# Mutating a minibinder against a Segatella copri helix-turn-helix protein

The target is a helix-turn-helix domain-containing protein from Segatella copri.

Target sequence: MECVEDNACLELQDEELDDKKETLQSLRSERRQKIVREKLDEWCAAKGYRDTSLNMITLSRSLNISRYELSRYLSSCLNTTFRPWLAEVRFEAAKKMMLDNPDFGNDIISAECGFSSRTHLYRMFKEKEGCSPTAWREKNC

Starting binder: NSFKEELEKYLRKESDIILEFLNQPEIKKIISKKLGFKDLEEVNEFIDEVDEFLSKLIPILVQ

Structure prediction before any mutation:
Amino acid sequence: MECVEDNACLELQDEELDDKKETLQSLRSERRQKIVREKLDEWCAAKGYRDTSLNMITLSRSLNISRYELSRYLSSCLNTTFRPWLAEVRFEAAKKMMLDNPDFGNDIISAECGFSSRTHLYRMFKEKEGCSPTAWREKNC
Amino acid sequence: NSFKEELEKYLRKESDIILEFLNQPEIKKIISKKLGFKDLEEVNEFIDEVDEFLSKLIPILVQ
């Protein structure tokens, strides 16, 4: 009768230890995610996306994090991969620059936001908004 | 558990070596010429596609 109670107590201690391990792992993951997010936010604020020579290797190197950690952040937290993510960052920068500078031409917007050409900028606007950059500017600026 | 973790670390290091090789300027020029890429941006996109492929492959090989 009482021996069963002792075994149940030991099993409860094992379950509590397992729960504590899972909680600590979750806290470590959240801390790592916050670090990567802050590094990416700082990089975006410094207009890192303007670099047309950028790839996953050079970004991870400049952030001083592994490619694996950066890739995992993009997939787990943002549900995306590097190239679609970079395209989205550049597209949002282009829209903001157009709103802030109504007199900038598409050549300036393209160069300052890291697009390879006006054609690249055009295709992005067609994909994301269904219209040209010029049409988008007329509608929103 | 421990074996899978060590194998994954090894494969990630091998992946890093491959990608660092591809990222060399001389190698990018060869890739651009042989595969007919228009500019450096297209070469960098290709390298990122290789990177994604290896990232997907490693978990499969570890299982």

All structures and binding outcomes here are computed predictions rather than measurements.

## Binder helices 1 and 3

The first mutant combines D48I and D51E, a change that seems to hurt predicted binding badly. In the starting design, our incumbent, binder D48 on helix 3 forms a salt bridge with target R83, hydrogen bonds to the backbone of target M56, and rests against target N55 and F82. Binder D51 pairs with target R67. Isoleucine cannot make the polar bonds of D48, while glutamate keeps the charge of D51 but holds it farther out. The mutant has no reliable pose, and either mutation could be responsible.

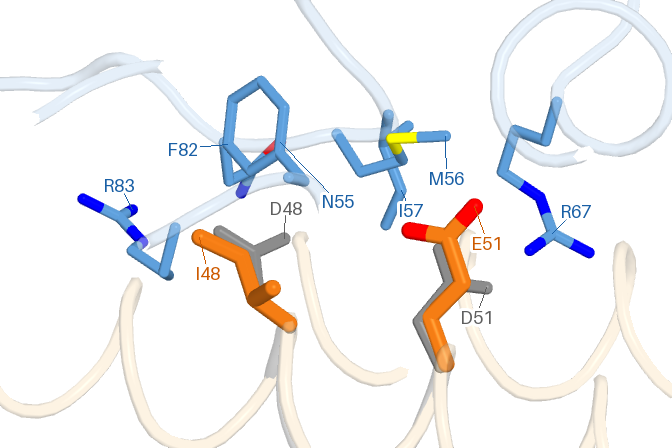
D48I and D51E are laid onto the incumbent's pose near target M56, R67 and R83, with old side chains gray, new ones orange and target residues blue. These views use one predicted model apiece and draw its polar contacts as dashes; only those that persist from model to model count as bonds in the text.

Carrying L19H and I47L, the binder forms a predicted interaction far weaker than the incumbent's. Binder L19 on helix 1 lies against target I57 and R67, whereas binder I47 on helix 3 only grazes target N55 and I57. The new contacts are uncertain, but a polar histidine ring is plausibly a poor partner for the hydrocarbon of target I57.

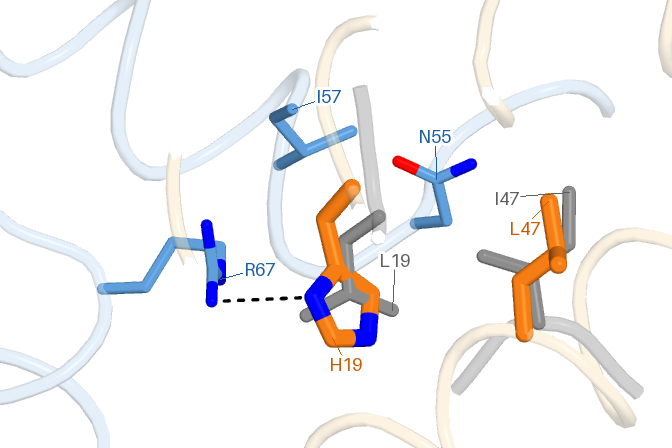
L19H and I47L are shown with target N55, I57 and R67.

The way I see it, R12Q with E45N is a loss for predicted binding. Binder R12 leans on target Y68, and binder E45 on target R83. Both replacements are shorter and neutral, so they may offer these partners less surface, although the mutant's placement is too uncertain to check.

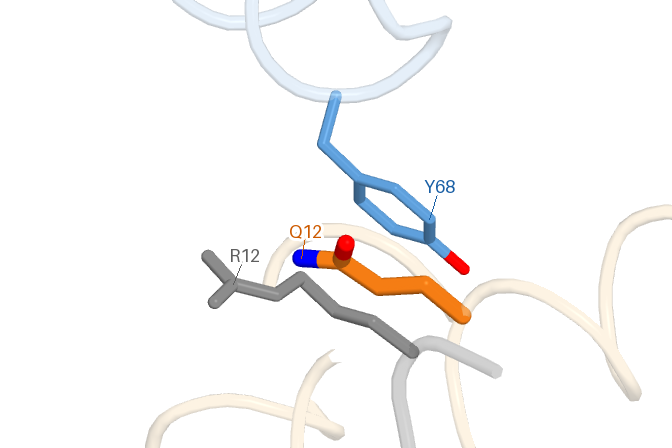
R12Q is shown beside target Y68.

Next come S15E, N44D, I47K and E52L, together predicted to bind far more loosely than the incumbent. Binder S15 hydrogen bonds to target R67, binder E52 to target T81, and binder N44 to target N55 and the backbone of target S53. Aspartate lacks asparagine's hydrogen bond donor, leucine has no polar group, and lysine brings a charge near target I57. No dependable pose emerges to distinguish these possible costs.

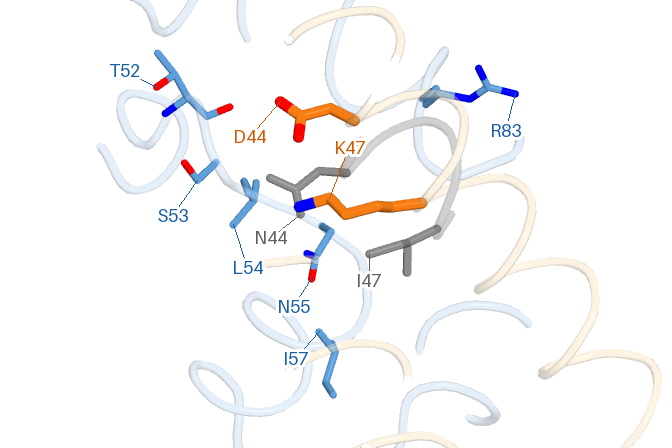
N44D and I47K are shown with the target's T52 to N55 loop, I57 and R83.

## Around target I57, Y68 and S71

Carrying S55T, the binder is expected to attach more firmly, and this mutant becomes the incumbent. Binder S55 on helix 3 only brushes target S71, and threonine brushes target R67 as well. Its extra methyl group may fill a little space at the edge of the interface. The gain belongs to this mutation alone, though such faint contacts hardly explain it.

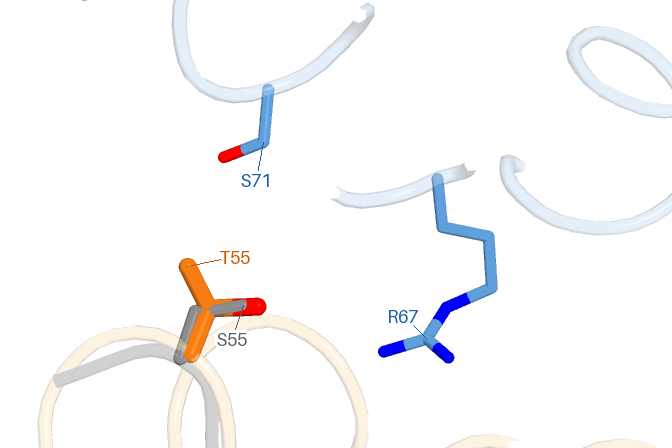
S55T is shown with target R67 and S71.

Predicted binding under R12K and L19I is severely impaired. Binder K12 lies against target Y68 as arginine did, while binder I19 keeps target I57 but loses target R67. Elsewhere, binder E41 and N44 lose their hydrogen bonds to target S116 and N55, and binder E52 and T55 gain bonds to the target's F82 backbone and S71. Isoleucine branches closer to the backbone than leucine and might shift how the binder sits, but neither mutation is isolated.

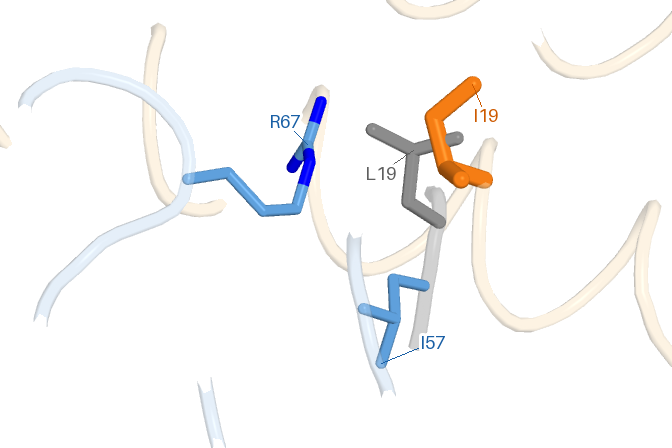
L19I is shown with target I57 and R67.

Pairing R12K with P59F seems to help predicted binding, and both mutations are carried forward. Binder K12 again lies against target Y68, despite the nearby positive charge of target R72. Binder position 59 has no lasting target contact before or after, so the contacts do not explain the gain. Proline disrupts helical hydrogen bonding, and replacing it may steady the end of helix 3.

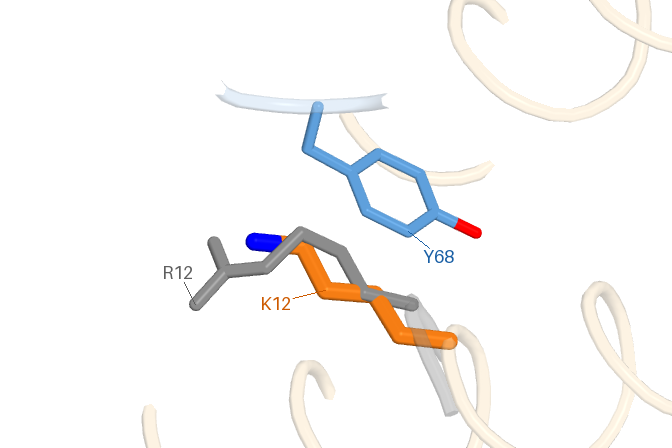
R12K is shown next to target Y68.

Carrying L19I, S32A, E45K and I60K, the binder forms a stronger predicted interaction, and all four mutations enter the incumbent. Binder I19 now touches both target I57 and R67, binder K45 stays against target R83 despite the charge reversal, and binder positions 32 and 60 remain off the interface. Binder F59 settles onto target Y68 and R72, and binder D48 onto target M56, while binder E20 loses its salt bridge to target R61. The added packing may outweigh that loss. L19I has now appeared in both a large loss and a gain, so its effect may depend on the surrounding sequence.

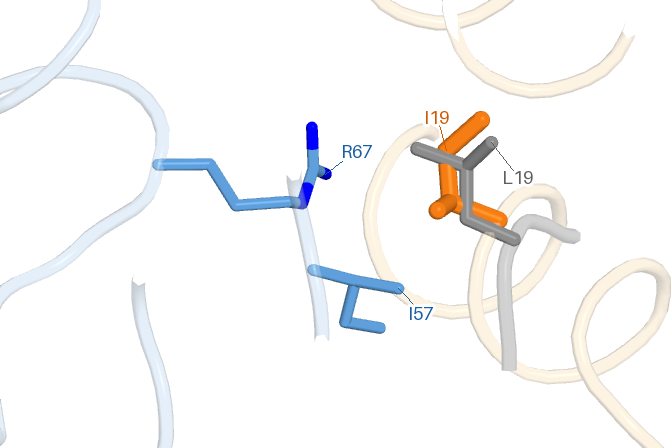
L19I is shown alongside target I57 and R67.

## The acidic residues of binder helix 3 and their neighbors

I read K45P, D48F, D51A and E52T as a large loss for predicted binding. The mutant gives up the aspartates that pair with target R83 and R67, shortens the side chain resting on target T81, and puts a proline inside helix 3. It cannot be placed with confidence, and lost charge pairing or a distorted helix could each account for that.

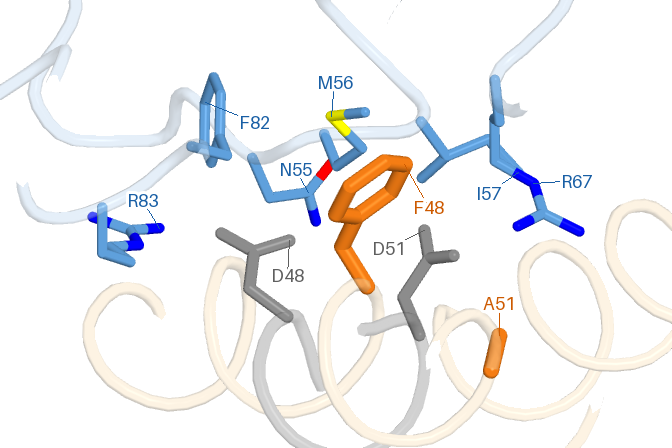
D48F and D51A are laid onto the incumbent's pose near target M56, R67, F82 and R83.

Consider I19V, E41Q, D48E and E52Y, modelled as far looser than the incumbent. Valine offers less surface to target I57 and R67, glutamine alters the hydrogen bond partner of target S116, and tyrosine adds bulk by target T81. D48E preserves the charge, but a longer side chain may not meet target R83 and the backbone of target M56 at once. With several mutations and no trustworthy pose, that remains an inference.

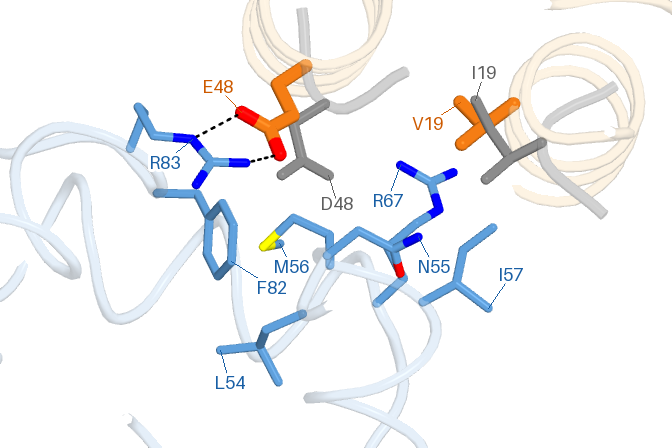
D48E and I19V are shown with target N55, M56, I57, R67, F82 and R83.

Carrying L40D and E49D, the binder is expected to attach about as firmly as before, so the incumbent stays. Neither original residue has a persistent target contact. Binder D40 just reaches target S53 and binder D49 engages nothing, which probably explains why so little changes.

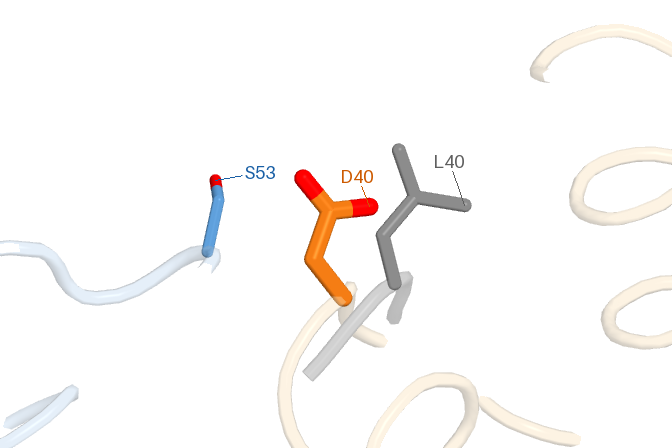
L40D is shown near target S53.

Predicted binding under L40D alone is essentially preserved, and the mutation is not kept. This time binder D40 has no stable contact. Its neighbor E41 gains a hydrogen bond to target H120, a reminder that an extra contact in a model need not improve the outcome.

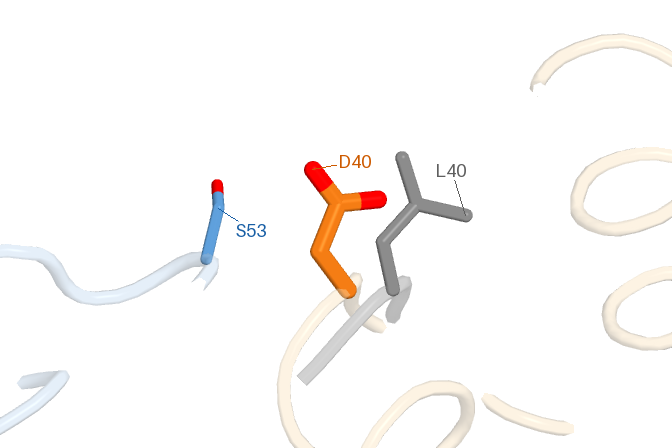
The lone L40D mutation is shown with target S53.

The combination of K12Y, I19L, E41L and N44S seems to hurt predicted binding greatly. Binder Y12 spreads across target R67, Y68 and S71, and binder L19 keeps the partners isoleucine had. However, binder S15 and D16 lose their hydrogen bonds to target Y68. On helix 3, binder L41 touches target S116 without bonding to it, and the shorter binder S44 holds the backbone of target S53 but releases target N55. The wider contact of tyrosine apparently cannot make up for the lost polar bonds, and may itself displace some.

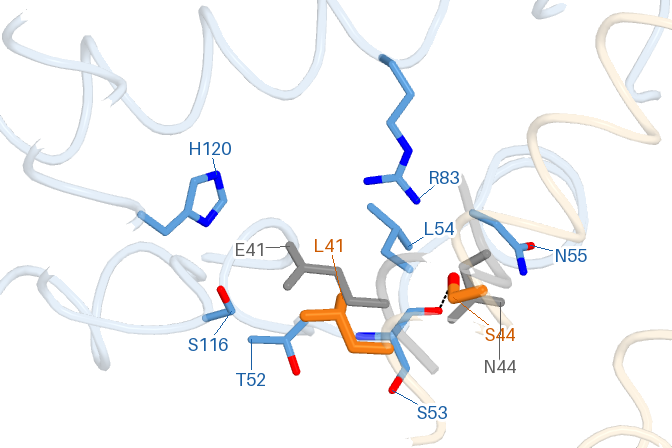
N44S and E41L are shown with target S53, N55, R83, S116 and H120.

Carrying K12R, K45E, D48S and E52F, the binder forms a much weaker predicted interaction than the incumbent, with no well-defined pose. The first two mutations restore starting residues that were compatible with the interface, so suspicion falls on the others. Serine cannot form a salt bridge with target R83, and phenylalanine may fit poorly beside target T81. Every mutant that replaces binder D48 has fared badly, although none changes it alone.

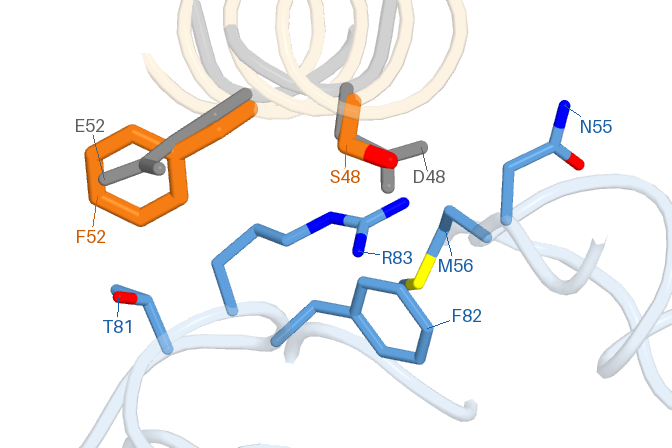
D48S and E52F are laid onto the incumbent's pose near target N55, M56, T81, F82 and R83.

## Along binder helix 3 and the loop before it

As I see it, D39S with L40D is a non-event for predicted binding, and the incumbent stands. These binder positions lie where a loop enters helix 3. Neither holds on to the target before or after, so moving the negative charge along by one residue probably matters little.

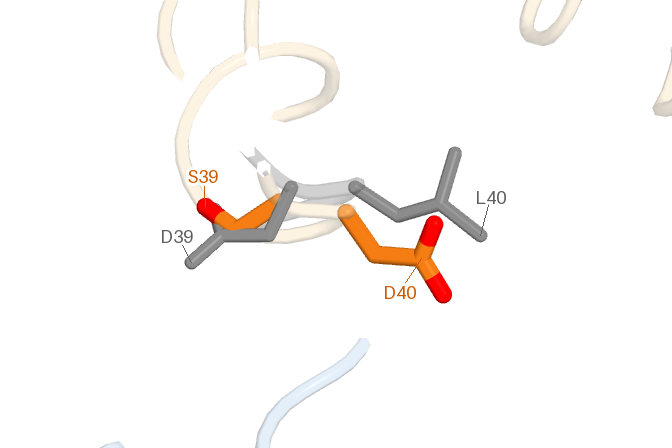
D39S and L40D are shown with no target residue close enough to draw.

Now take D51Y, predicted to be far looser than the incumbent. Binder D51 nestles against target M56 and R67 and forms a salt bridge with the arginine. Tyrosine removes the charge and adds a large ring, and the mutant finds no reliable placement. This single mutation shows that position 51 matters in its own right, though it cannot separate lost charge from crowding.

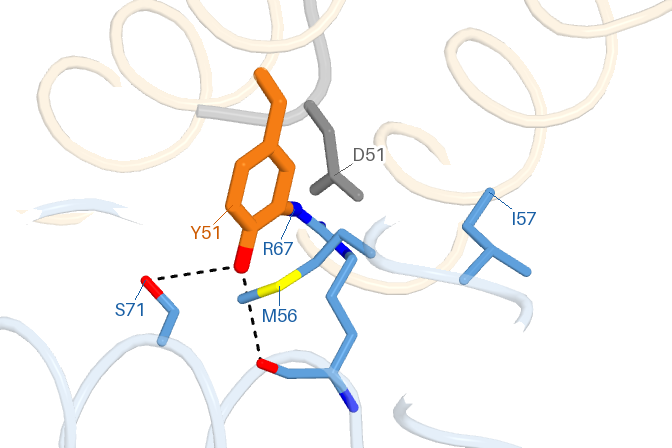
D51Y is shown with target M56, I57, R67 and S71.

Carrying F37L and T55L, the binder is expected to attach with roughly equal firmness, and neither mutation is retained. Binder position 37 sits in a loop off the interface. Binder T55 by now rests on target Y68, and leucine extends that contact to target R67. Binder E52 gains a hydrogen bond to target S71, but binder K12, S15 and D16 lose theirs to target Y68. The gains and losses may cancel, which suggests those bonds to Y68 can be traded.

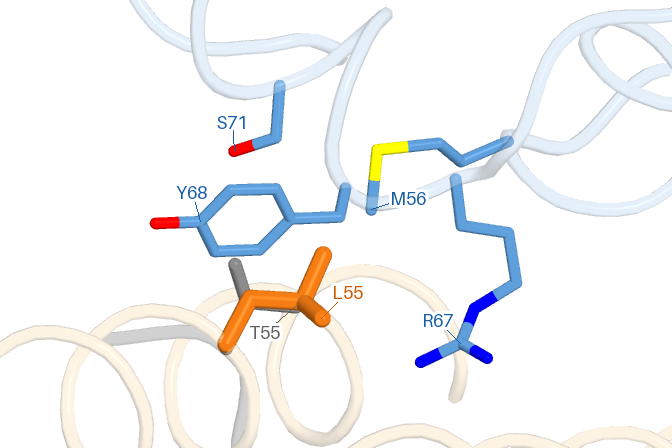
T55L is shown with target M56, R67, Y68 and S71.

Predicted binding under E49D and L61I is largely preserved, leaving the incumbent in place. Both are conservative swaps on binder helix 3, and neither the old nor the new side chains keep in touch with the target.

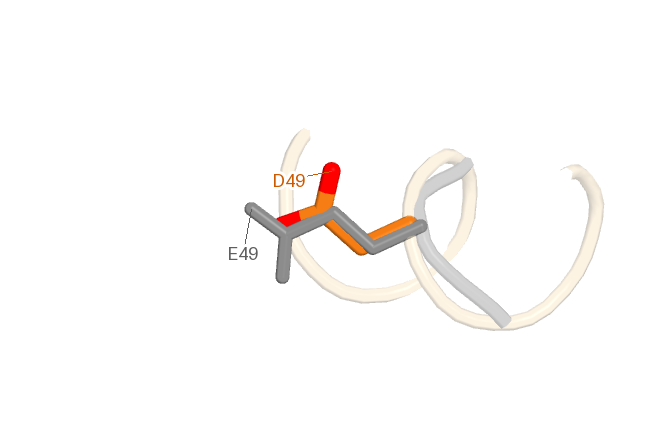
E49D is shown with no target residue near enough to draw.

The set of D16E, I19E, N44L and E52H seems to hurt predicted binding severely. Binder D16 pairs with target R67 and hydrogen bonds to target Y68, an arrangement that a longer side chain may upset. I19E puts a charge against hydrophobic target I57, N44L removes the amide that bonds to target S53 and N55, and E52H changes the partner of target T81. The resulting pose is too uncertain to single out a cause.

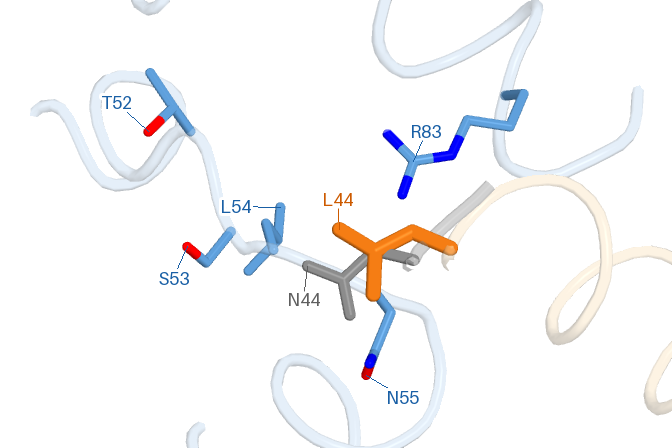
N44L is shown with the target's T52 to N55 loop and R83.

## The interface as a whole

The best design carries R12K, L19I, S32A, E45K, S55T, P59F and I60K. It is predicted to bind far better than the starting binder, and its interface is modelled with confidence.

Final binder: NSFKEELEKYLKKESDIIIEFLNQPEIKKIIAKKLGFKDLEEVNKFIDEVDEFLTKLIFKLVQ

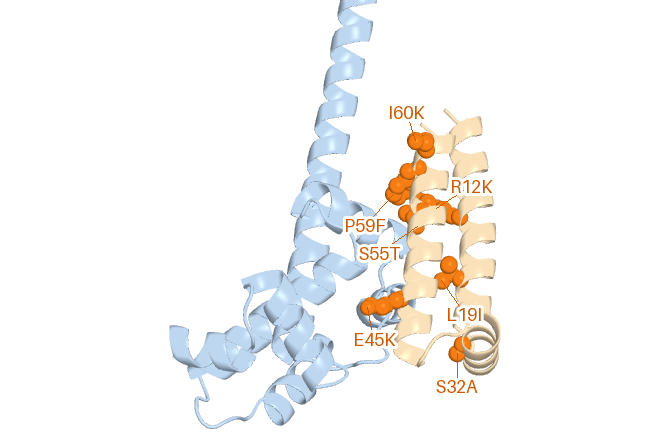
The final complex is shown with the target pale blue, the binder pale orange and the side chains that differ from the start as orange spheres.

The predictions favor short acidic side chains at the center of the interface: binder D48 against target R83 and the backbone of target M56, and binder D51 and D16 against target R67. The evidence is most direct for D51. They also favor hydrogen bonding groups toward the target's loops, with binder N23 and N44 at target N55, and binder E41 at target S116.

Around this polar center, the predictions favor leucine or isoleucine at binder position 19, depending on context, to cover target I57, and threonine over serine at binder position 55. In the best design, target Y68 is met by binder K12, S15, D16, T55 and F59, the last replacing a helical proline. Binder positions 37, 39, 40, 49 and 61 tolerate the mutations tried but offer no evident gain.

The changes to avoid, on these predictions, are replacing binder D48 (even with glutamate), putting a bulky neutral ring at 51, making 19 polar or charged, and removing the amide at 44. Most of these warnings come from combined mutations, so they mark likely risks rather than proven individual causes.